Interviewer: What surface does the binder cover on this target, an IclR-ED domain-containing protein from Gammaproteobacteria?

Target: MVGSSFLQSRNLLAIVHPILRQLMEDSGETVNLAVLDQSDHQAIIIDQVQCTQLMRMSAPIGGKLPMHASGAGKAFLAQLSEEQVTSLLHRKGLHAYTHATLVSPLHLKEDLAQTRKRGYSFDDEEHALGLRCVAACIYDEHREPFAAISISGPISRMTDDRVTELGALVIKAAKEVTLAYGGVK

Starting binder: SDELEEAISKLLEKIAKELAGDNEIISAEVNVKEEGDYNYRILIVKVKDKKGNFKKKVRILKIPR

In silico complex, binder last:
Amino acid sequence: MVGSSFLQSRNLLAIVHPILRQLMEDSGETVNLAVLDQSDHQAIIIDQVQCTQLMRMSAPIGGKLPMHASGAGKAFLAQLSEEQVTSLLHRKGLHAYTHATLVSPLHLKEDLAQTRKRGYSFDDEEHALGLRCVAACIYDEHREPFAAISISGPISRMTDDRVTELGALVIKAAKEVTLAYGGVK
Amino acid sequence: SDELEEAISKLLEKIAKELAGDNEIISAEVNVKEEGDYNYRILIVKVKDKKGNFKKKVRILKIPR
Repeated sequence: MVGSSFLQSRNLLAIVHPILRQLMEDSGETVNLAVLDQSDHQAIIIDQVQCTQLMRMSAPIGGKLPMHASGAGKAFLAQLSEEQVTSLLHRKGLHAYTHATLVSPLHLKEDLAQTRKRGYSFDDEEHALGLRCVAACIYDEHREPFAAISISGPISRMTDDRVTELGALVIKAAKEVTLAYGGVK
Repeated sequence: SDELEEAISKLLEKIAKELAGDNEIISAEVNVKEEGDYNYRILIVKVKDKKGNFKKKVRILKIPR
């Protein structure tokens, strides 16, 4: 233990990781925890539990996710006002990663409205062809979203019906982490 | 070693102050994750700006094992 009161060792990952493992076991797909970095307005992967399938999502710790084209990113954007989203998109742009990427502010805004309505974000091959992702936010003690849990896998396994099921699972897991962390939605 | 851990802690404190700039530091949290040949130090700094808004800033140090 470092003796400085300035830096605090925190058990965020110790609290979250068992929940991520259970979610991976329940879903059969790779599960990520990403935090929002407001210095650069991006989501950063800080923990991952990979599924055991040969064909699977994998990304490095420290990997960065686009706000408008990833599950985690869109989960965060859905919690922002339209003005905040517009400002962020003006700063960051709407890069087309695939032909499915939402590159129209109107289309993205419509998708974020659906995200708020159903409770989870859905990245439908928008970041990478062949890959789908569902995600939901984790909140701190000030009701601020600061992290997101995602379930990501190949479209061959994450069919439309499966996405709905996994969306429910990721919502439940995000709620469990929020409560365990001492946060409030 | 204890000397290495102290040096890492001092570096993280410096980084936290740099990330905060003129904003008030509310907390600076360090999480450790071992993966592969590396130890990751995940620094999450919560600041309060002059308008009273909270913001979180993140830096990851990748340290060889």

Designer: It covers the target's N-terminal segment around Phe6 and Leu7, a hydrophobic patch including Val35, Ile44 and Ile61, and the loop around Asp140. Nothing here was made or assayed; structures and outcomes are all computed. Replacements are always in the binder, and the residues they touch are the target's.

Interviewer: Take L19Y/V58M. Leu19 grazes Ser39, while Val58 sits against Val35, Asp37 and Ile44.

Designer: Predicted binding is much weaker, with no reliable pose. Methionine may crowd valine's site, though tyrosine could be responsible.

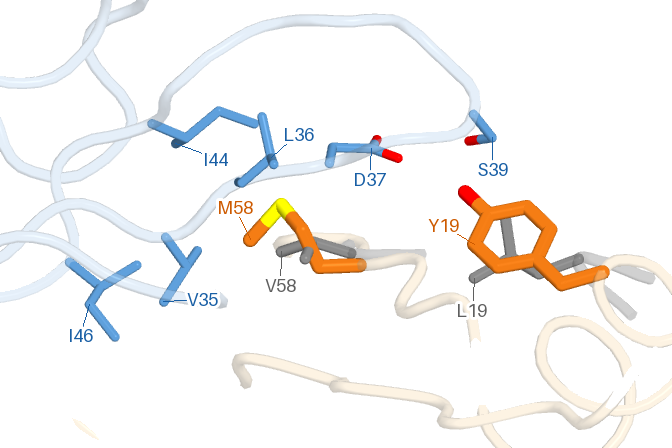
V58M and L19Y near the target's Val35, Asp37, Ser39 and Ile44, with old side chains gray, new ones orange and target residues blue. Here and below, any dashes link polar atoms that lie close in one sampled model; the description keeps to bonds found in a majority of the models.

Interviewer: And E13D/N31G/K33L? Glu13 touches Phe6 and Leu7, Asn31 hydrogen-bonds to the backbone of Leu12 and Leu13, and Lys33 pairs with Asp47.

Designer: The modelled interface deteriorates. Aspartate loses steady contact, glycine gives up those hydrogen bonds, and leucine drops the salt bridge. Any could matter.

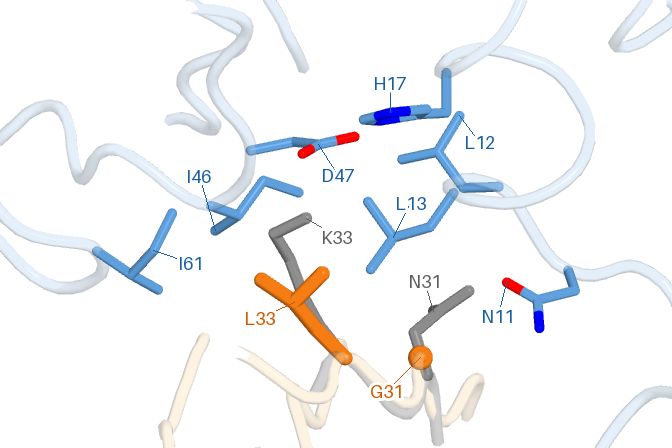
K33L and N31G beside the target's Leu12, Leu13, Asp47 and Ile61.

Interviewer: What about S9M/I44M? Ser9 only brushes Leu7, as the binder's Ile44 does Leu12 and Val35.

Designer: Predicted affinity is higher, making this the best design so far. Met9 rests on Leu7, and Met44 reaches Leu12, Val35 and Phe146. Long, flexible nonpolar chains probably fill gaps, though their shares are unknown.

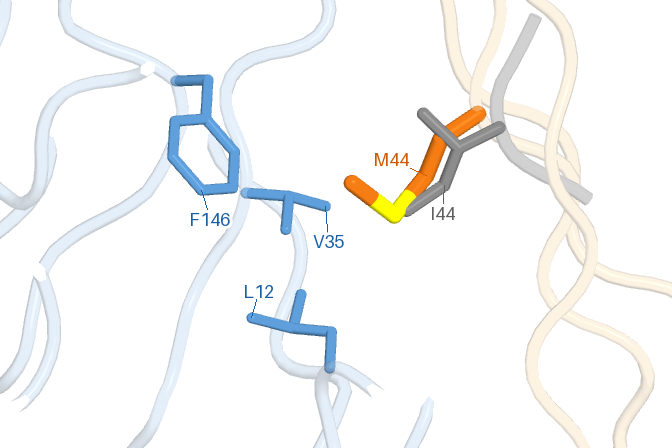
I44M with the target's Leu12, Val35 and Phe146.

Interviewer: From there, E13K/M44N/I60V changes that Met44, along with Glu13, now hydrogen-bonded to Ser4, and Ile60, which skims Ile44, Ile46 and Gly62.

Designer: The modelled interaction gets weaker. Val60 meets Gly62, but Lys13 loses the Ser4 bond and Asn44 just grazes Val35. A short amide probably suits that hydrophobic patch poorly.

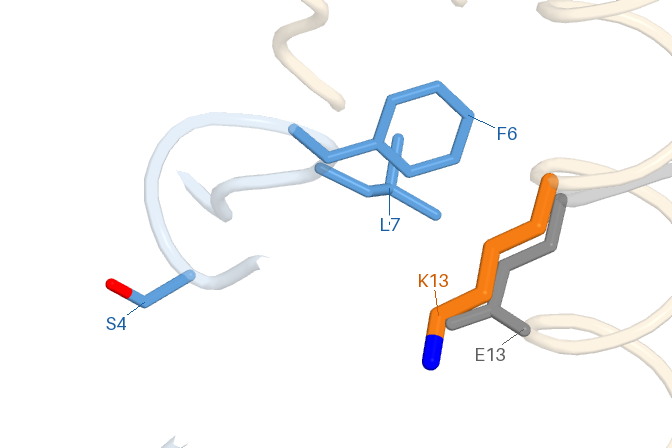
E13K near the target's Ser4, Phe6 and Leu7.

Interviewer: How does D2T/E6I fare? Asp2 has no lasting contact, and Glu6 brushes Met1.

Designer: It is far less likely to bind, by the model, and has no dependable pose. The contacts don't explain that.

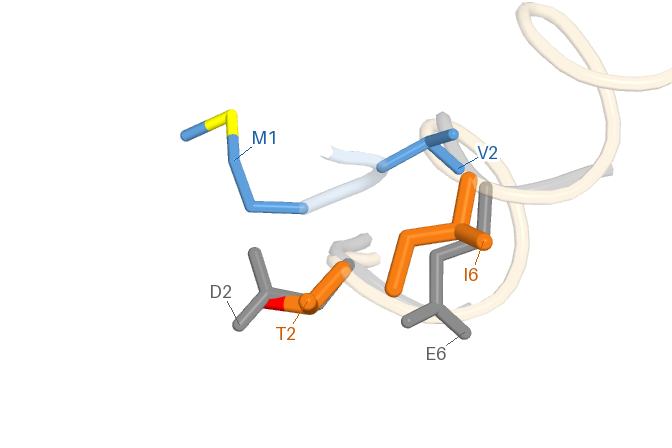
E6I and D2T, laid onto the earlier pose, near the target's Met1 and Val2.

Interviewer: E6P/E35K/M44Q changes Glu6 again, Glu35 against Ile61, and Met44 on its hydrophobic patch.

Designer: Predicted affinity is much lower, and the pose is uncertain. Proline may disrupt the binder's helix, and glutamine would put a polar group among nonpolar ones.

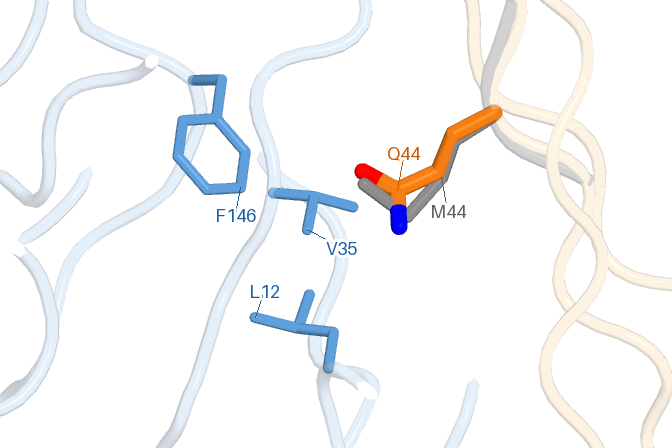
M44Q, laid onto the earlier pose, with the target's Leu12, Val35 and Phe146.

Interviewer: And E5R/K56L/K57R? Glu5 has no steady partner, Lys56 touches Gln38 and Phe146 and pairs with Glu144, and Lys57 meets Ser39.

Designer: Predicted binding is weaker. The arginines change little. Leu56 keeps its backbone bonds to Gln38 but loses the salt bridge with no polar substitute, a possible cause.

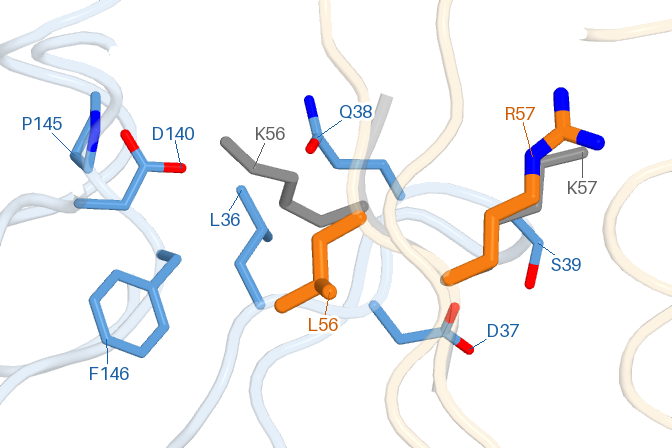
K56L and K57R near the target's Gln38, Ser39, Asp140 and Phe146.

Interviewer: E13Q/E35Q removes the charges from Glu13, by Ser4, Phe6 and Leu7, and Glu35, by Ile61.

Designer: Predicted affinity is about the same, so neither is kept. The glutamines retain the hydrophobic contacts, suggesting these charges and the lost Ser4 bond are dispensable.

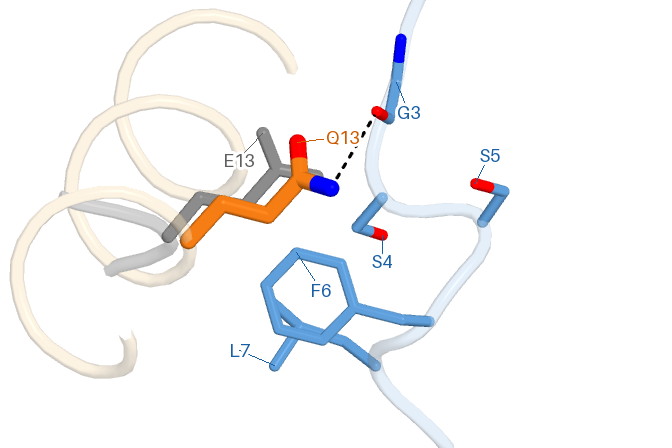
E13Q beside the target's Ser4, Phe6 and Leu7.

Interviewer: What of E6Y/E35D/F54Y? Glu6 skims Met1, Glu35 touches Ile61, and Phe54 lies against His142 and Glu144.

Designer: The modelled interface holds level, and the best design so far stays. Tyr6 finds Val2, while Asp35 and Tyr54 keep their partners, as conservative changes often do.

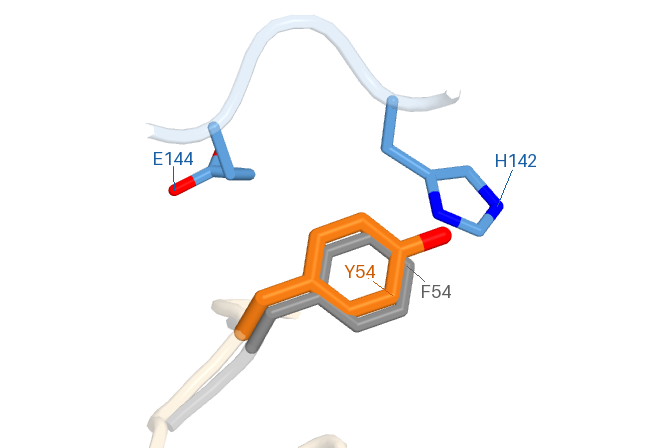
F54Y against the target's His142 and Glu144.

Interviewer: Consider E6D/K55R/V58L. Glu6 and Lys55 lightly touch Met1 and Gln38, respectively; Val58 has a backbone hydrogen bond to Asp37.

Designer: The modelled interaction gets weaker. Asp6 loses contact and Arg55 adds none. Leu58 keeps valine's neighbours but loses that bond, perhaps because its bulk displaces the strand.

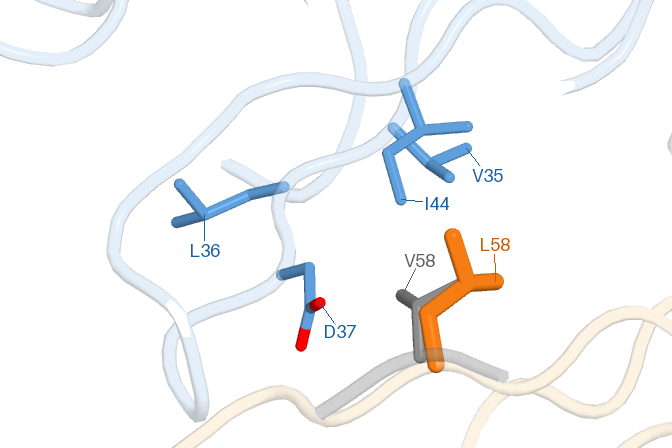
V58L among the target's Val35, Leu36, Asp37 and Ile44.

Interviewer: And M44I/K56Y? Met44 contacts Leu12, Val35 and Phe146, and Lys56 pairs with Glu144.

Designer: Predicted binding is essentially unchanged, so it isn't adopted. The binder's Ile44 makes only glancing contact, while Tyr56 trades the salt bridge for packing and a hydrogen bond with Asp140. A loss and a gain may cancel.

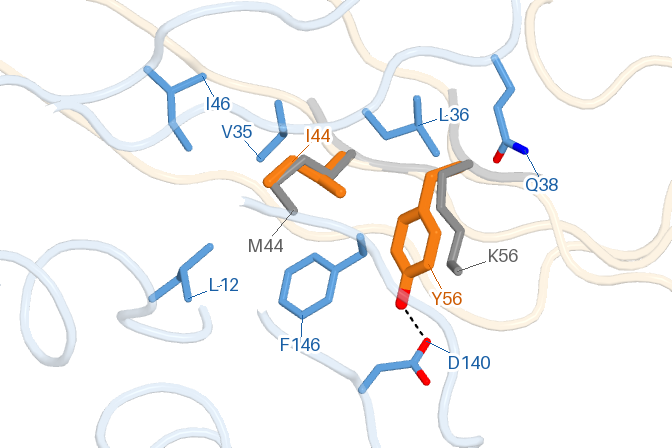
K56Y and M44I near the target's Leu12, Val35, Asp140 and Phe146.

Interviewer: In A16Y/E29F, the outgoing Ala16 touches Phe6, and Glu29 pairs with Arg10 and hydrogen-bonds to Tyr181.

Designer: Predicted affinity is lower. Tyr16 meets Leu7 instead of Phe6, and Phe29 lies against Gln8 and Arg10 without polar bonds. Either change could be costly.

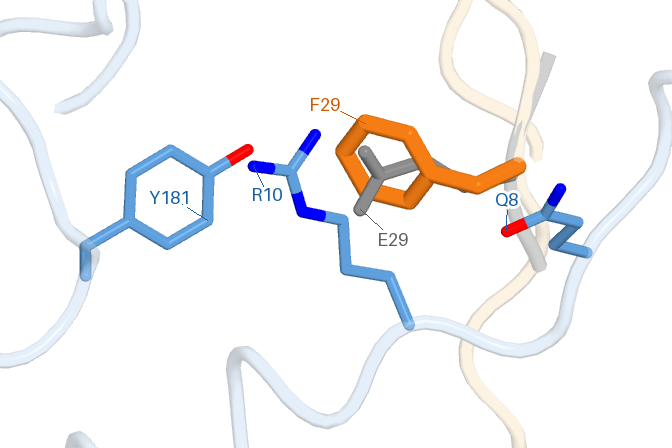
E29F near the target's Gln8, Arg10 and Tyr181.

Interviewer: What happens with K33M/Y40H/F54S? Lys33 pairs with Asp47, Tyr40 covers Ile61, and Phe54 meets His142 and Glu144.

Designer: The modelled interface deteriorates sharply. His40 still touches Ile61, but Met33 cannot form the salt bridge, Ser54 leaves the loop, and the binder's Met44 loses Leu12 and Phe146. The losses probably add up.

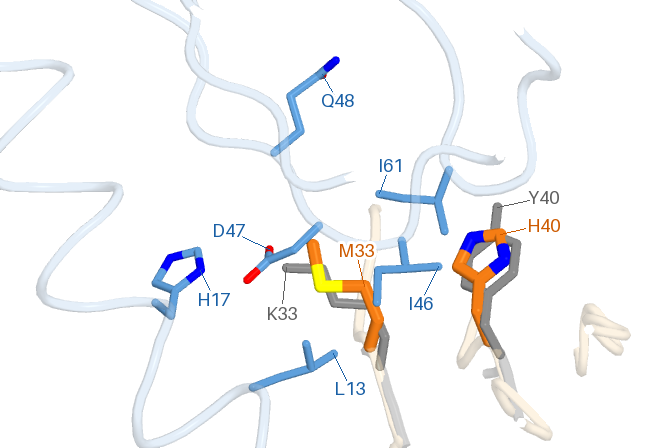
K33M and Y40H near the target's Leu13, Asp47 and Ile61.

Interviewer: E29A/K33F/V58I replaces the binder's partners for Arg10 and Asp47, plus Val58 beside Val35.

Designer: By the model, it is much less likely to bind, and no trustworthy pose emerges. Removing both salt bridges is a plausible cause, so isoleucine's role is unclear.

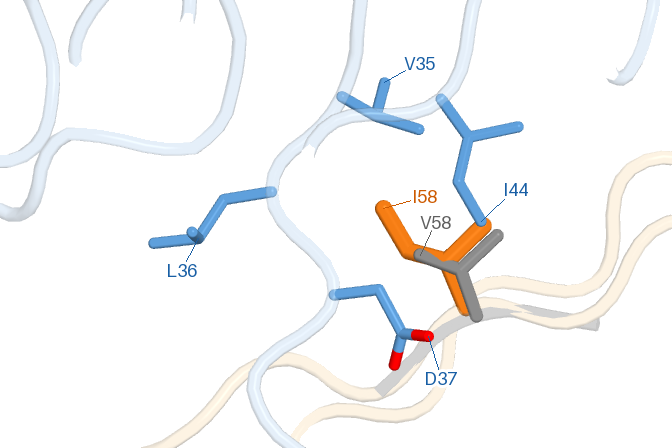
V58I, laid onto the earlier pose, near the target's Val35, Asp37 and Ile44.

Interviewer: How about E6Y/E29Y, changing Glu6 near Met1 and Glu29 at Arg10 and Tyr181?

Designer: Predicted affinity hardly moves, and neither is carried forward. Tyr6 remains peripheral. Tyr29 hydrogen-bonds to Gln8 and Arg10, which phenylalanine's side chain cannot do, and that may offset the lost salt bridge.

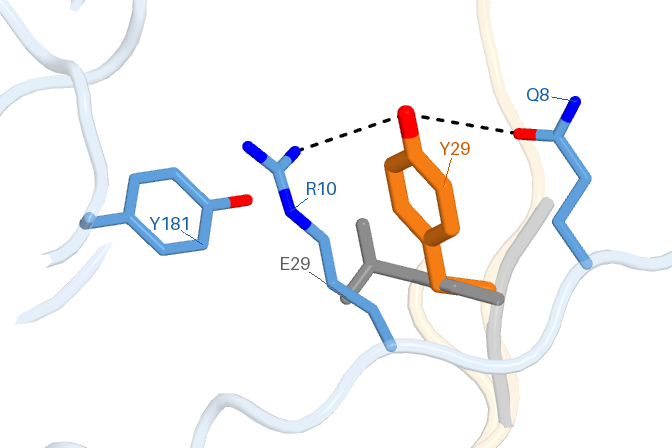
E29Y with the target's Gln8, Arg10 and Tyr181.

Interviewer: And E13H/V58H? Glu13 contacts Ser4, Phe6 and Leu7; Val58 contacts Val35, Asp37 and Ile44.

Designer: Predicted binding is far weaker. His13 loses Ser4. His58 gains hydrogen bonds to Leu36 and Asp37 but leaves Ile44, so the bonds may not repay burying a polar ring.

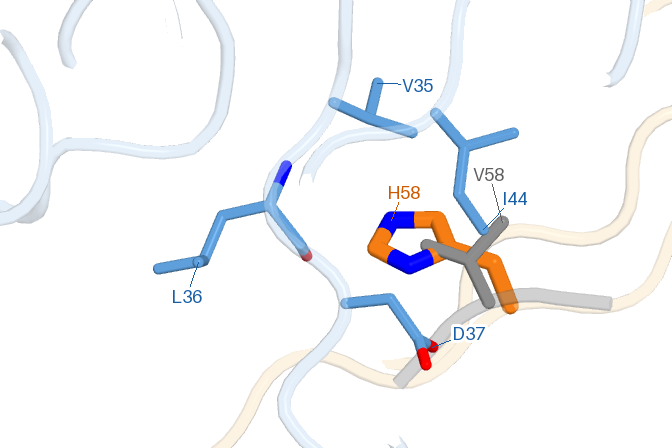
V58H among the target's Val35, Leu36, Asp37 and Ile44.

Interviewer: E6W/Y40I alters Glu6, brushing Met1, and Tyr40, resting on Ile61.

Designer: The modelled interaction gets weaker. Trp6 finds no steady partner, and Ile40 still touches Ile61. Perhaps it covers less than a ring does, but the contacts don't settle it.

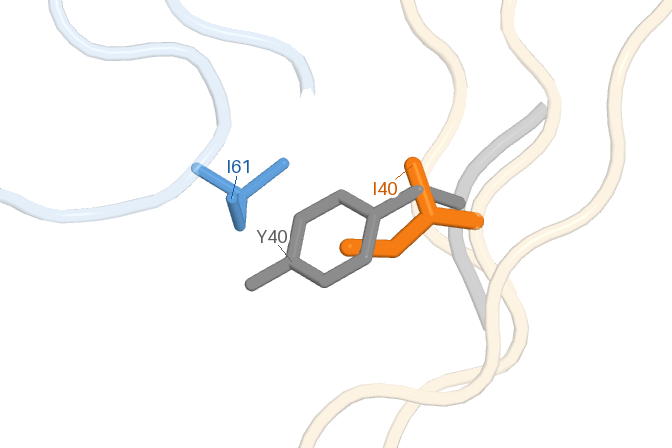
Y40I against the target's Ile61.

Interviewer: What about V30Q/N31Q/K56Y? Val30 touches Leu7, Asn31 bonds to the backbone of Leu12 and Leu13, and Lys56 pairs with Glu144.

Designer: The modelled interface improves, and all three are kept. Gln30 leaves Leu7, which the binder's Leu12 now touches, but retains its backbone bond to Gln8. Gln31 keeps asparagine's bonds and adds packing against the target's Leu12. Tyr56 again engages Asp140, now with Met44 present. Closer packing with hydrogen bonding may explain the gain, though no replacement is isolated.

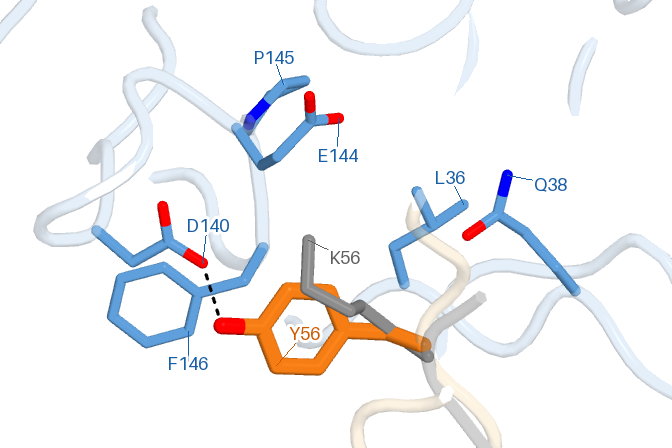
K56Y near the target's Gln38, Asp140, Glu144 and Phe146.

Interviewer: Which design is best overall?

Designer: That one, carrying S9M/V30Q/N31Q/I44M/K56Y. Its predicted binding is much stronger than the starting design's, with a confidently modelled interface.

Final binder: SDELEEAIMKLLEKIAKELAGDNEIISAEQQVKEEGDYNYRILMVKVKDKKGNFKYKVRILKIPR

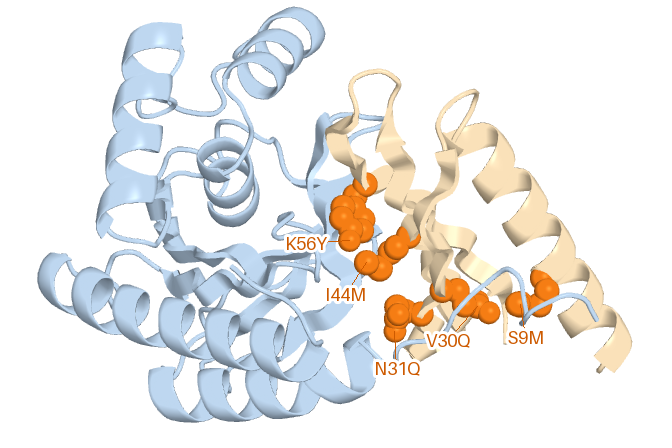
The final complex, with the target pale blue, the binder pale orange and side chains differing from the start as orange spheres.

Interviewer: So what does this target want?

Designer: The predictions favor methionine at binder position 9, against the target's Leu7, and at 44, against its Leu12, Val35 and Phe146. They favor compact valine at 58 and aromatic rings at 40 and 54, over the target's Ile61 and His142.

For polar contacts, they favor lysine at 33 for the target's Asp47, glutamate or tyrosine at 29 for Arg10, glutamine at 31 for the Leu12 and Leu13 backbone, and tyrosine at 56 for Asp140. Backbone bonds to the target's Gln8, Asp37 and Gln38 hold the binder's strands in place.

They disfavor amides at 44, larger residues at 58, purely nonpolar ones at 29, 33 and 56, and proline in the helix. Because replacements came in groups, each preference is an inference.